A helical minibinder for a Streptomyces sulfatase-modifying factor domain protein

Our target is a Streptomyces protein that contains a sulfatase-modifying factor enzyme domain. Here is its sequence, which may be just one domain of the whole: MGGNSWWQIGPYDADPAVAFRRAQADELAEDDRGFPDRTIEELWKSEDWAEYIFTGGTATVLDQIRTVDATAPEDGPYMRPLTREEVRAWCPHGKPTAAEWEAALRADDDLYPDRGLGRCTPLFEGGEPTRIGYWGVTAD

The site combines an acidic helical stretch, carrying Glu47 and Glu51, with a nonpolar surface formed by Trp44, Phe54, Ile65, Pro77 and Tyr78. Loops add charged residues, including Arg66, Asp75, Asp114 and Arg115.

We start from a minibinder of 69 residues: LSAEERRQLFFGVLAVQALAHEIAEAGPEERAAKVERRDERFADLKEKMSDDDLRELKDEAEEIDRRAQ

A model of the two together, with the target as the first chain:
Amino acid sequence: MGGNSWWQIGPYDADPAVAFRRAQADELAEDDRGFPDRTIEELWKSEDWAEYIFTGGTATVLDQIRTVDATAPEDGPYMRPLTREEVRAWCPHGKPTAAEWEAALRADDDLYPDRGLGRCTPLFEGGEPTRIGYWGVTAD
Amino acid sequence: LSAEERRQLFFGVLAVQALAHEIAEAGPEERAAKVERRDERFADLKEKMSDDDLRELKDEAEEIDRRAQ
Repeated sequence: MGGNSWWQIGPYDADPAVAFRRAQADELAEDDRGFPDRTIEELWKSEDWAEYIFTGGTATVLDQIRTVDATAPEDGPYMRPLTREEVRAWCPHGKPTAAEWEAALRADDDLYPDRGLGRCTPLFEGGEPTRIGYWGVTAD
Repeated sequence: LSAEERRQLFFGVLAVQALAHEIAEAGPEERAAKVERRDERFADLKEKMSDDDLRELKDEAEEIDRRAQ
């Protein structure tokens, strides 16, 4: 019951909070769900938005409020970067490409968090981080 | 509180905070209904958690609100 898994790719930044906000802004700019002309800050001041996220979700990075530390407990609607150890559990060399990440998500439902939560990790090309993969499950 | 229960209650706290913002912006026609809905949601939260837990979640929600500014 409830919960739709989702994933998307966003731009890289060494600061996960900066990268996350940029990914949210990009997603909001493409939004056609009926929340036009509102900034991310304005949306979180609306009961309608809070209710929409909590009872259905967007299945995008808009579902999480902010990033937390990689070691933080998953006890709120947050975007948590995986630890290096967690990444190595499905990508032993520790620097997944987008293709490796997508394959891991398809192969292992346990990589998805509980409803309403999000996870992320840098994605690599030629040994350099170039993008960030985000994934999660809607709160419904 | 289990982790799942805490998450659900935190969503409720965020909705109460959003209603407070809406009340500040509401016209006279809508304000009373929004105040009533906020008070109703807050009363429900108080029934489901300790005063200390509620304060903790309110503080966390206010932190998020400050960062969003």

Its first helix supplies most of the interface, with support from the second and third. All the structures and binding effects here are predicted by computation, and none has been measured. Each step is made on, and compared with, the best design so far, which we call the baseline.

We begin with A15M, in the first helix, and predicted binding is improved. The binder's alanine only grazes target Glu47 and Ala50, whereas methionine lies against both and reaches Glu51 and Phe54 too. A longer, flexible, nonpolar side chain plausibly fills space that alanine leaves open. Met15 joins the baseline.

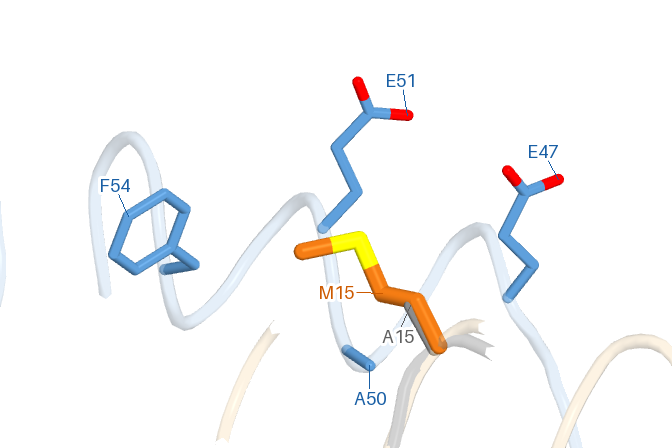
A15M beside target Glu47, Ala50, Glu51 and Phe54, with the old side chain gray, the new one orange and target residues blue. Throughout, dashed lines are the polar contacts of just the one model drawn; the text counts only contacts that most of the models share.

L19F/E22R, farther along that helix, is predicted to be severely damaging. Binder Leu19 rests on target Glu47, and binder Glu22 hydrogen-bonds to its backbone. Arginine might seem a better neighbor for an acid, but the variant cannot be placed reliably on the target, and we cannot tell which mutation is responsible.

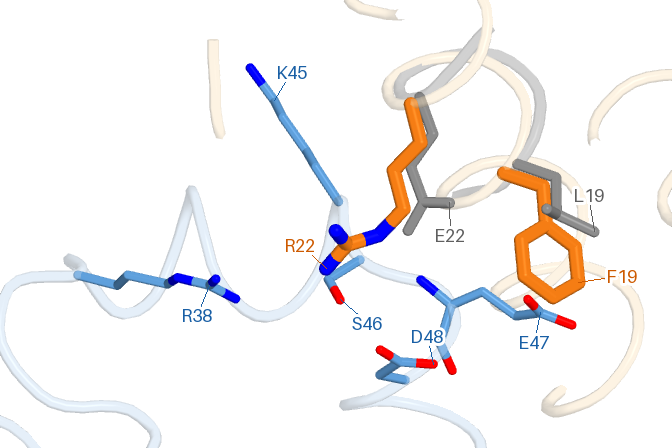
L19F/E22R laid onto the earlier pose, near target Lys45, Ser46, Glu47 and Asp48.

With G12S/M15A, predicted binding is greatly reduced. No dependable bound arrangement emerges. Ala15 merely restores the starting residue, so suspicion falls on Ser12. The binder's Gly12 has no lasting contact with the target, but may sit where even a small side chain is crowded.

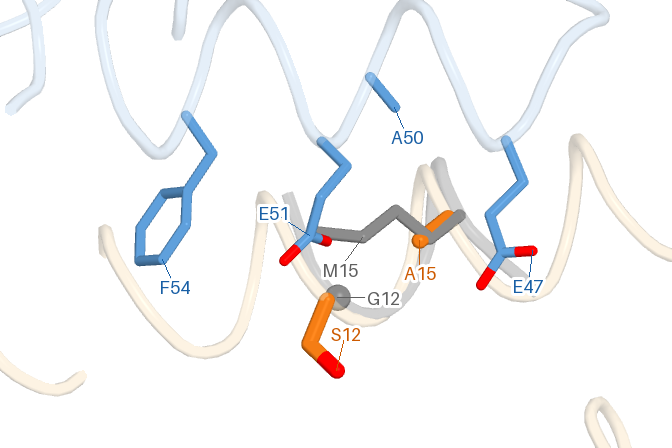
G12S/M15A, with target Glu47, Ala50, Glu51 and Phe54.

F11Y/R67E, spanning the first and third helices, is expected to help. Binder Tyr11 keeps the old ring's contacts with target Phe54 and Pro77, while trading Trp44 and Ile53 for Ala139. At binder position 67, an arginine with no steady partner becomes a glutamate that forms a salt bridge with target Arg66. That charge pairing is an appealing explanation, though this step cannot separate the mutations. Both are carried forward.

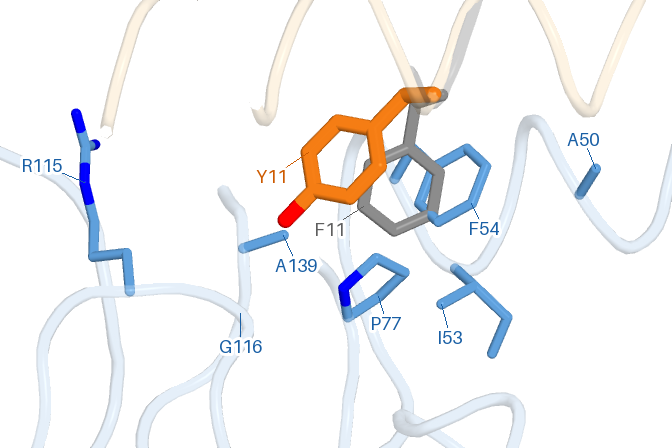
F11Y among target Ile53, Phe54, Pro77 and Ala139.

H21E, late in the first helix, is expected to hurt. Both histidine and glutamate lean on target Lys45, and despite the opposite charges no salt bridge appears. Elsewhere, binder Ala18 gains contact with target Glu47, while binder Arg6 loses its hydrogen bond to the backbone of target Asp75. The local contacts offer no clear explanation, and His21 stays.

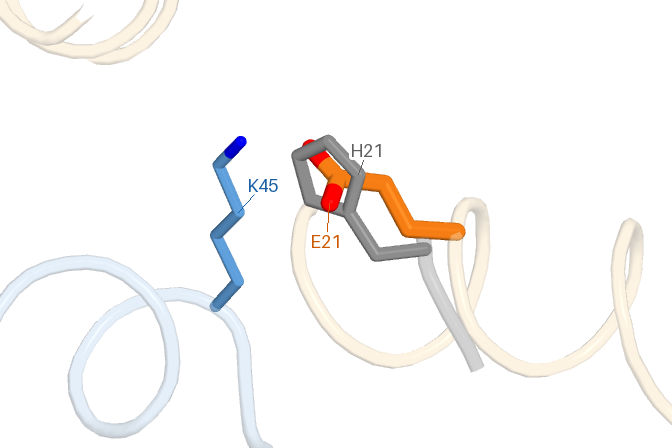
H21E next to target Lys45.

For E4D/R7S, early in the first helix, predicted binding is sharply reduced. In the baseline, binder Glu4 pairs with target Arg115, while binder Arg7 hydrogen-bonds to that residue's backbone and lies across target Asp75, Gly76 and Leu117. The variant docks differently, with Asp4 at target Arg66 and Tyr78, and Ser7 at target Trp44 and Pro77. The longer, charged pair probably helps hold the helix in position.

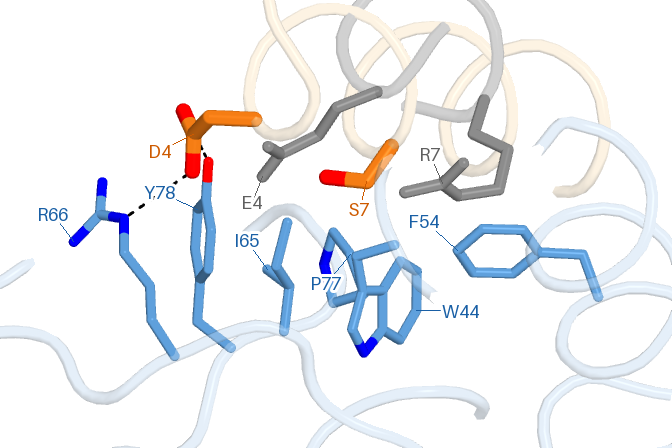
E4D/R7S, with the old binder laid onto the new pose near target Trp44, Arg66, Pro77 and Tyr78.

E4Q/E22P is expected to hurt badly, leaving no trustworthy model of the complex. Glutamine removes the charge that pairs with target Arg115. Proline replaces a residue that touches target Ser46 and bonds to the Glu47 backbone, and, lacking an amide hydrogen, it can also disrupt a helix. Either mutation could be at fault.

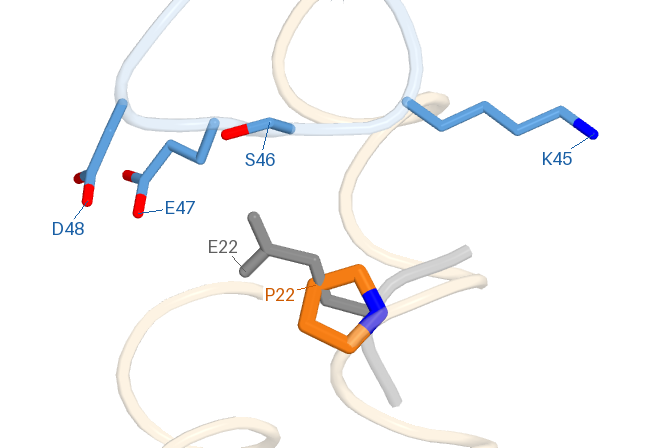
E22P laid onto the earlier pose, beside target Lys45, Ser46, Glu47 and Asp48.

F10W/R41H is predicted to be tolerated, with no real gain. Binder Phe10 sits on target Pro77 and Tyr78; the larger tryptophan keeps Pro77, leaves Tyr78 and reaches Phe54, Gly76 and Ala139. In the second helix, His41 gives up arginine's salt bridges to target Glu47 and Glu51. The binder shifts, its Arg6 leaving target Asp75 and its Arg7 meeting target Phe54 and Arg115. Gains and losses may cancel, and the baseline stands.

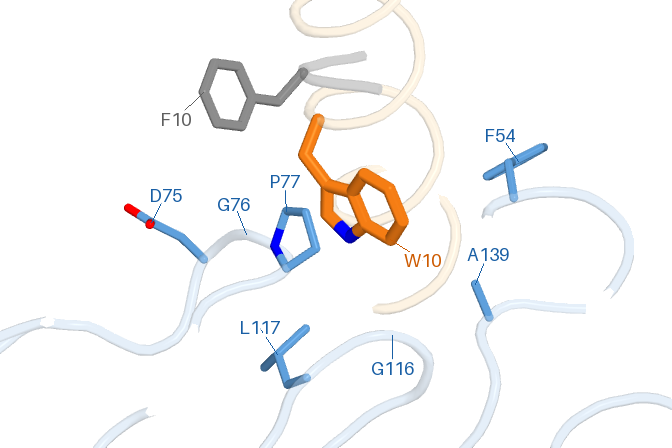
F10W with target Phe54, Gly76, Pro77 and Ala139.

At the same positions, F10L/R41Y is predicted to be highly damaging. The variant finds no convincing place on the target. It has lost both the aromatic ring over target Pro77 and Tyr78 and a positive charge facing the acidic helix, and both losses may contribute.

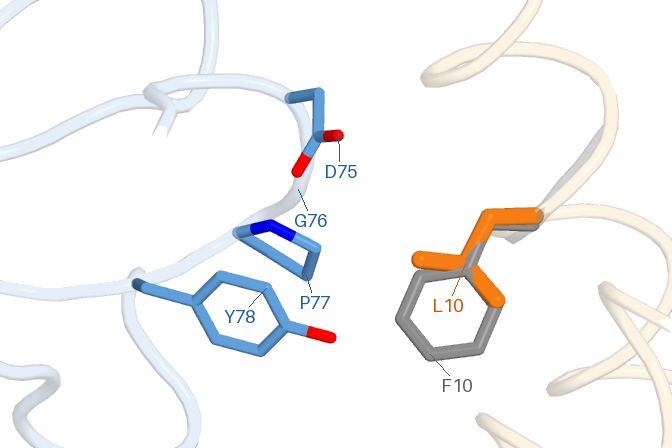
F10L near target Asp75, Gly76, Pro77 and Tyr78.

R41P/D65P leaves predicted binding greatly reduced and the docking uncertain. The Arg41 salt bridges are no longer possible, while binder Asp65 has only a glancing contact with target Lys45 to lose. Prolines within the second and third helices may well disturb the fold itself.

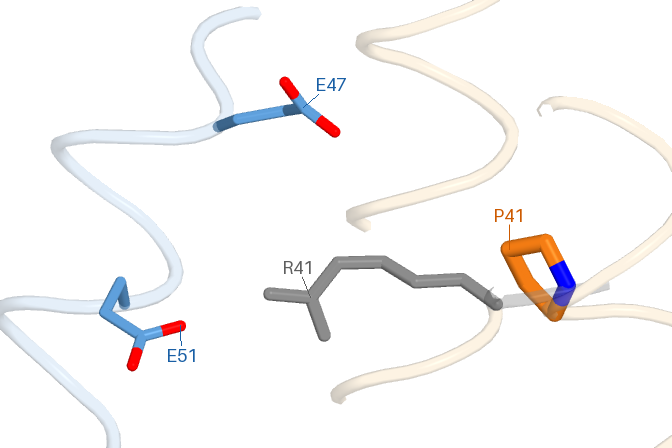
R41P opposite target Glu47 and Glu51.

With L14I, in the middle of the first helix, predicted binding is essentially unchanged. Leucine touches target Phe54 and Ile65, while isoleucine touches Trp44, Phe54 and Pro77. This nonpolar patch seems to accept either shape, and the baseline keeps leucine.

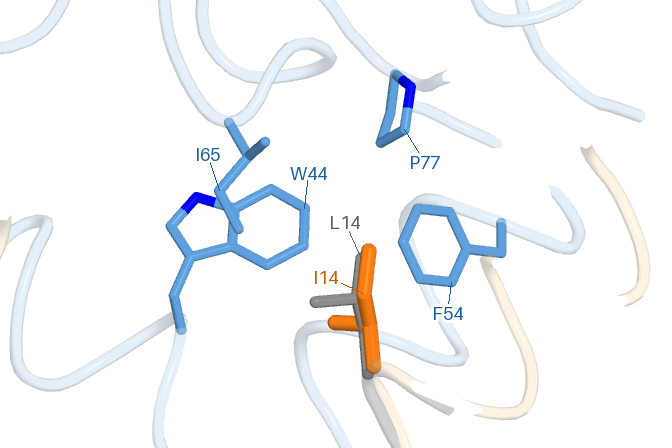
L14I among target Trp44, Phe54, Ile65 and Pro77.

R41Y on its own is expected to hurt a great deal. Arginine's salt bridges to target Glu47 and Glu51 give way to a tyrosine that just brushes Glu47. A bulky neutral ring appears a poor match for these acids. Still, losing the bridges is tolerated in F10W/R41H, so the cost probably depends on the replacement and its context.

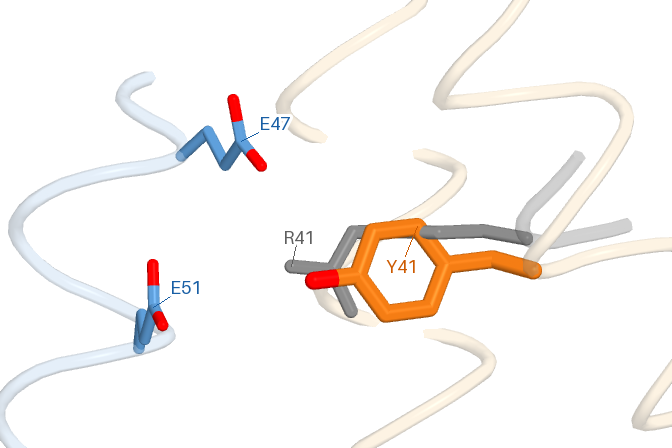
R41Y facing target Glu47 and Glu51.

R6Q/L14E is predicted to be very damaging. Binder Gln6 loses arginine's salt bridge and hydrogen bond to target Asp75. Binder Glu14 only skims target Phe54 and Thr55, where leucine nestles against Phe54 and Ile65, and the binder adopts a different pose. Burying a charge on a nonpolar surface is generally costly, though the loss of Arg6 may matter too.

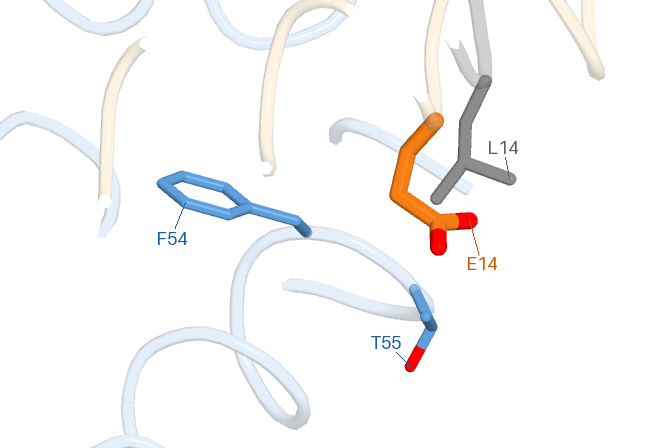
L14E, with the old binder laid onto the new pose beside target Phe54 and Thr55.

Q8E/F42E is predicted to be advantageous. Neither original residue has a persistent target contact. Afterward, Glu8 in the first helix rests against target Phe54, Glu42 in the second still has no partner, and binder Ala18 regains contact with target Glu47. These modest differences do not clearly explain the gain or assign it to either mutation. Both enter the baseline.

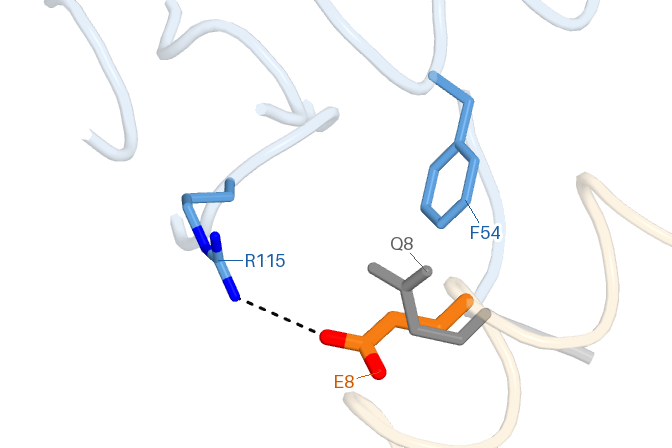
Q8E with target Phe54 and Arg115.

Y11F/M15A restores two starting residues, and predicted binding is about the same. Phe11 keeps tyrosine's contacts and adds target Trp44 and Ile53, while Ala15 gives up methionine's close fit against target Glu47, Ala50 and Glu51. The mutations may offset each other, or methionine may matter less in this background. Tyr11 and Met15 remain.

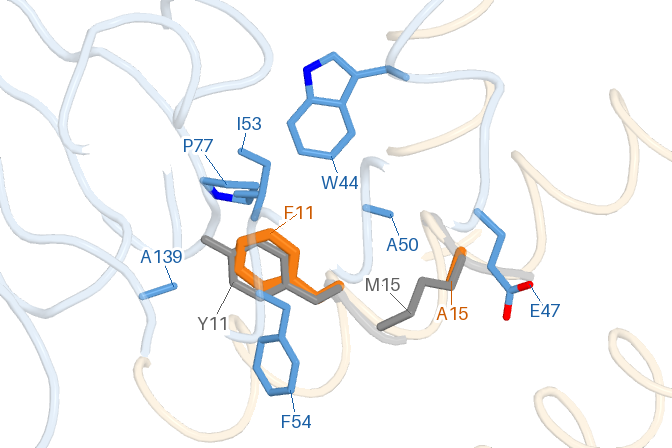
Y11F/M15A with target Trp44, Glu47, Ala50, Ile53, Phe54 and Pro77.

M15R/I64Q is expected to hurt substantially. Arg15 lies along target Ala50, Glu51 and Phe54, losing methionine's contact with Glu47 and forming no salt bridge. In the third helix, Gln64 hydrogen-bonds to target Arg66 and keeps Tyr78, but loses isoleucine's contact with Ile65. Binder Arg7 also loses contacts with target Glu74, Asp75 and Asp114. The polar replacements seem a poor exchange for nonpolar packing, although we cannot divide the blame.

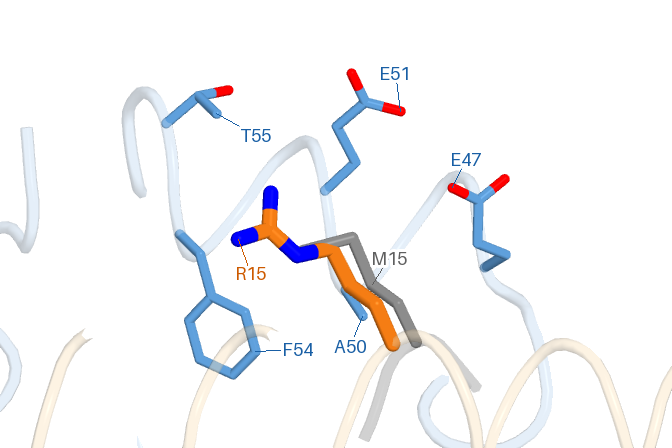
M15R beside target Glu47, Ala50, Glu51 and Phe54.

Under F10A, predicted binding is drastically reduced, and no reliable complex is modelled. Alanine's methyl group cannot cover target Pro77 and Tyr78 as phenylalanine does. Aromatic rings stack well on proline, and this single mutation suggests that Phe10 is an anchor.

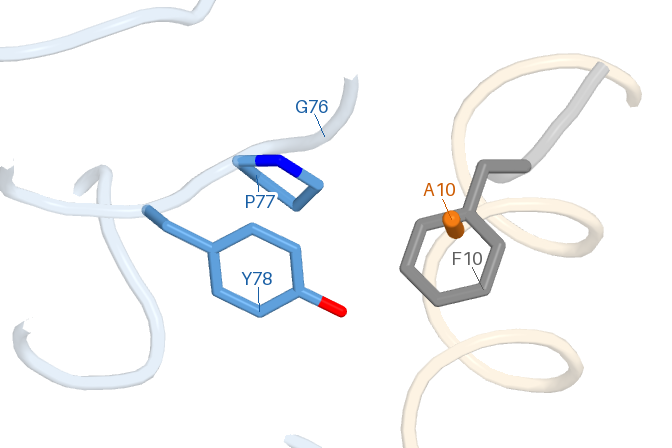
F10A near target Gly76, Pro77 and Tyr78.

H21N is predicted to be damaging. Asparagine loses histidine's contact with target Lys45, and binder Phe10, Ala18 and Ile64 part from target Tyr78, Lys45 and Arg66, respectively, although binder Tyr11 gains target Ile53. Taken with H21E, this suggests that the histidine ring suits this edge better than either polar replacement.

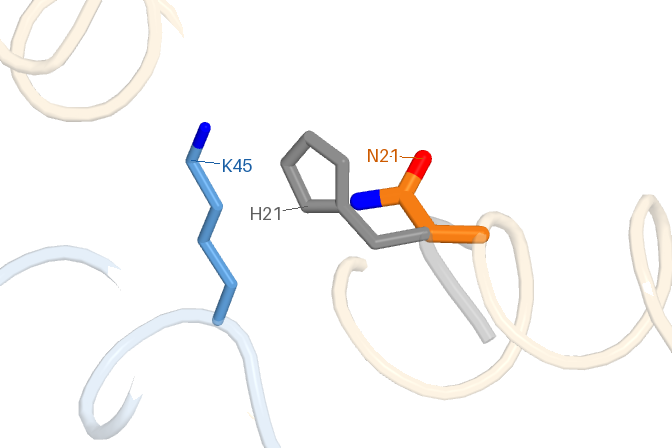
H21N next to target Lys45.

The best design overall therefore carries Q8E/F11Y/A15M/F42E/R67E. Its predicted binding is greatly improved over the start, and its interface is modelled with confidence. Here is its sequence: LSAEERRELFYGVLMVQALAHEIAEAGPEERAAKVERRDEREADLKEKMSDDDLRELKDEAEEIDREAQ

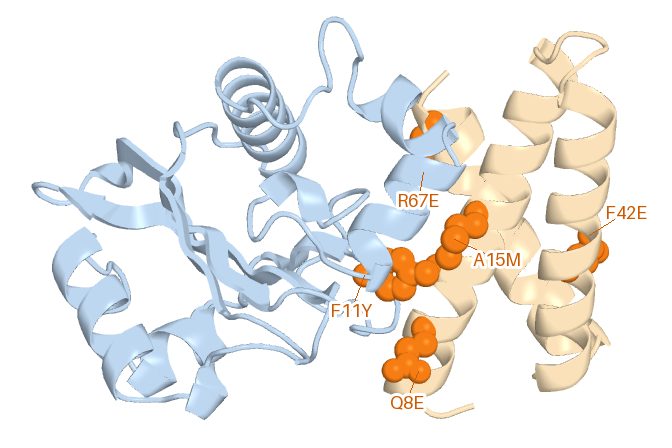
The final complex, with the target pale blue, the binder pale orange and side chains that differ from the start as orange spheres.

So what does this target want? The predictions favor a nonpolar face on the binder's first helix: an aromatic ring at position 10 over target Pro77, tyrosine or phenylalanine at 11 against target Phe54, and leucine or isoleucine at 14. Methionine at 15 is expected to help in at least one background, and histidine is preferred at 21.

Around that face, they favor matched charges. Binder Arg41, alongside the unvaried Arg37, meets target Glu47 and Glu51, while binder Glu4, Arg6, Arg7 and Glu67 meet target Arg115, Asp75, Asp114 and Arg66, respectively. Support for those last four positions comes only from paired mutations, as it does for Glu8, Glu42 and Ile64.

The predictions argue against alanine at binder position 10, tyrosine at 41 and probably anything larger than glycine at 12. Less directly, they warn against charges at 14 or 15, prolines within the helices, and replacing Leu19 and Glu22 together. Simply placing an opposite charge near a target residue is not enough to improve predicted binding.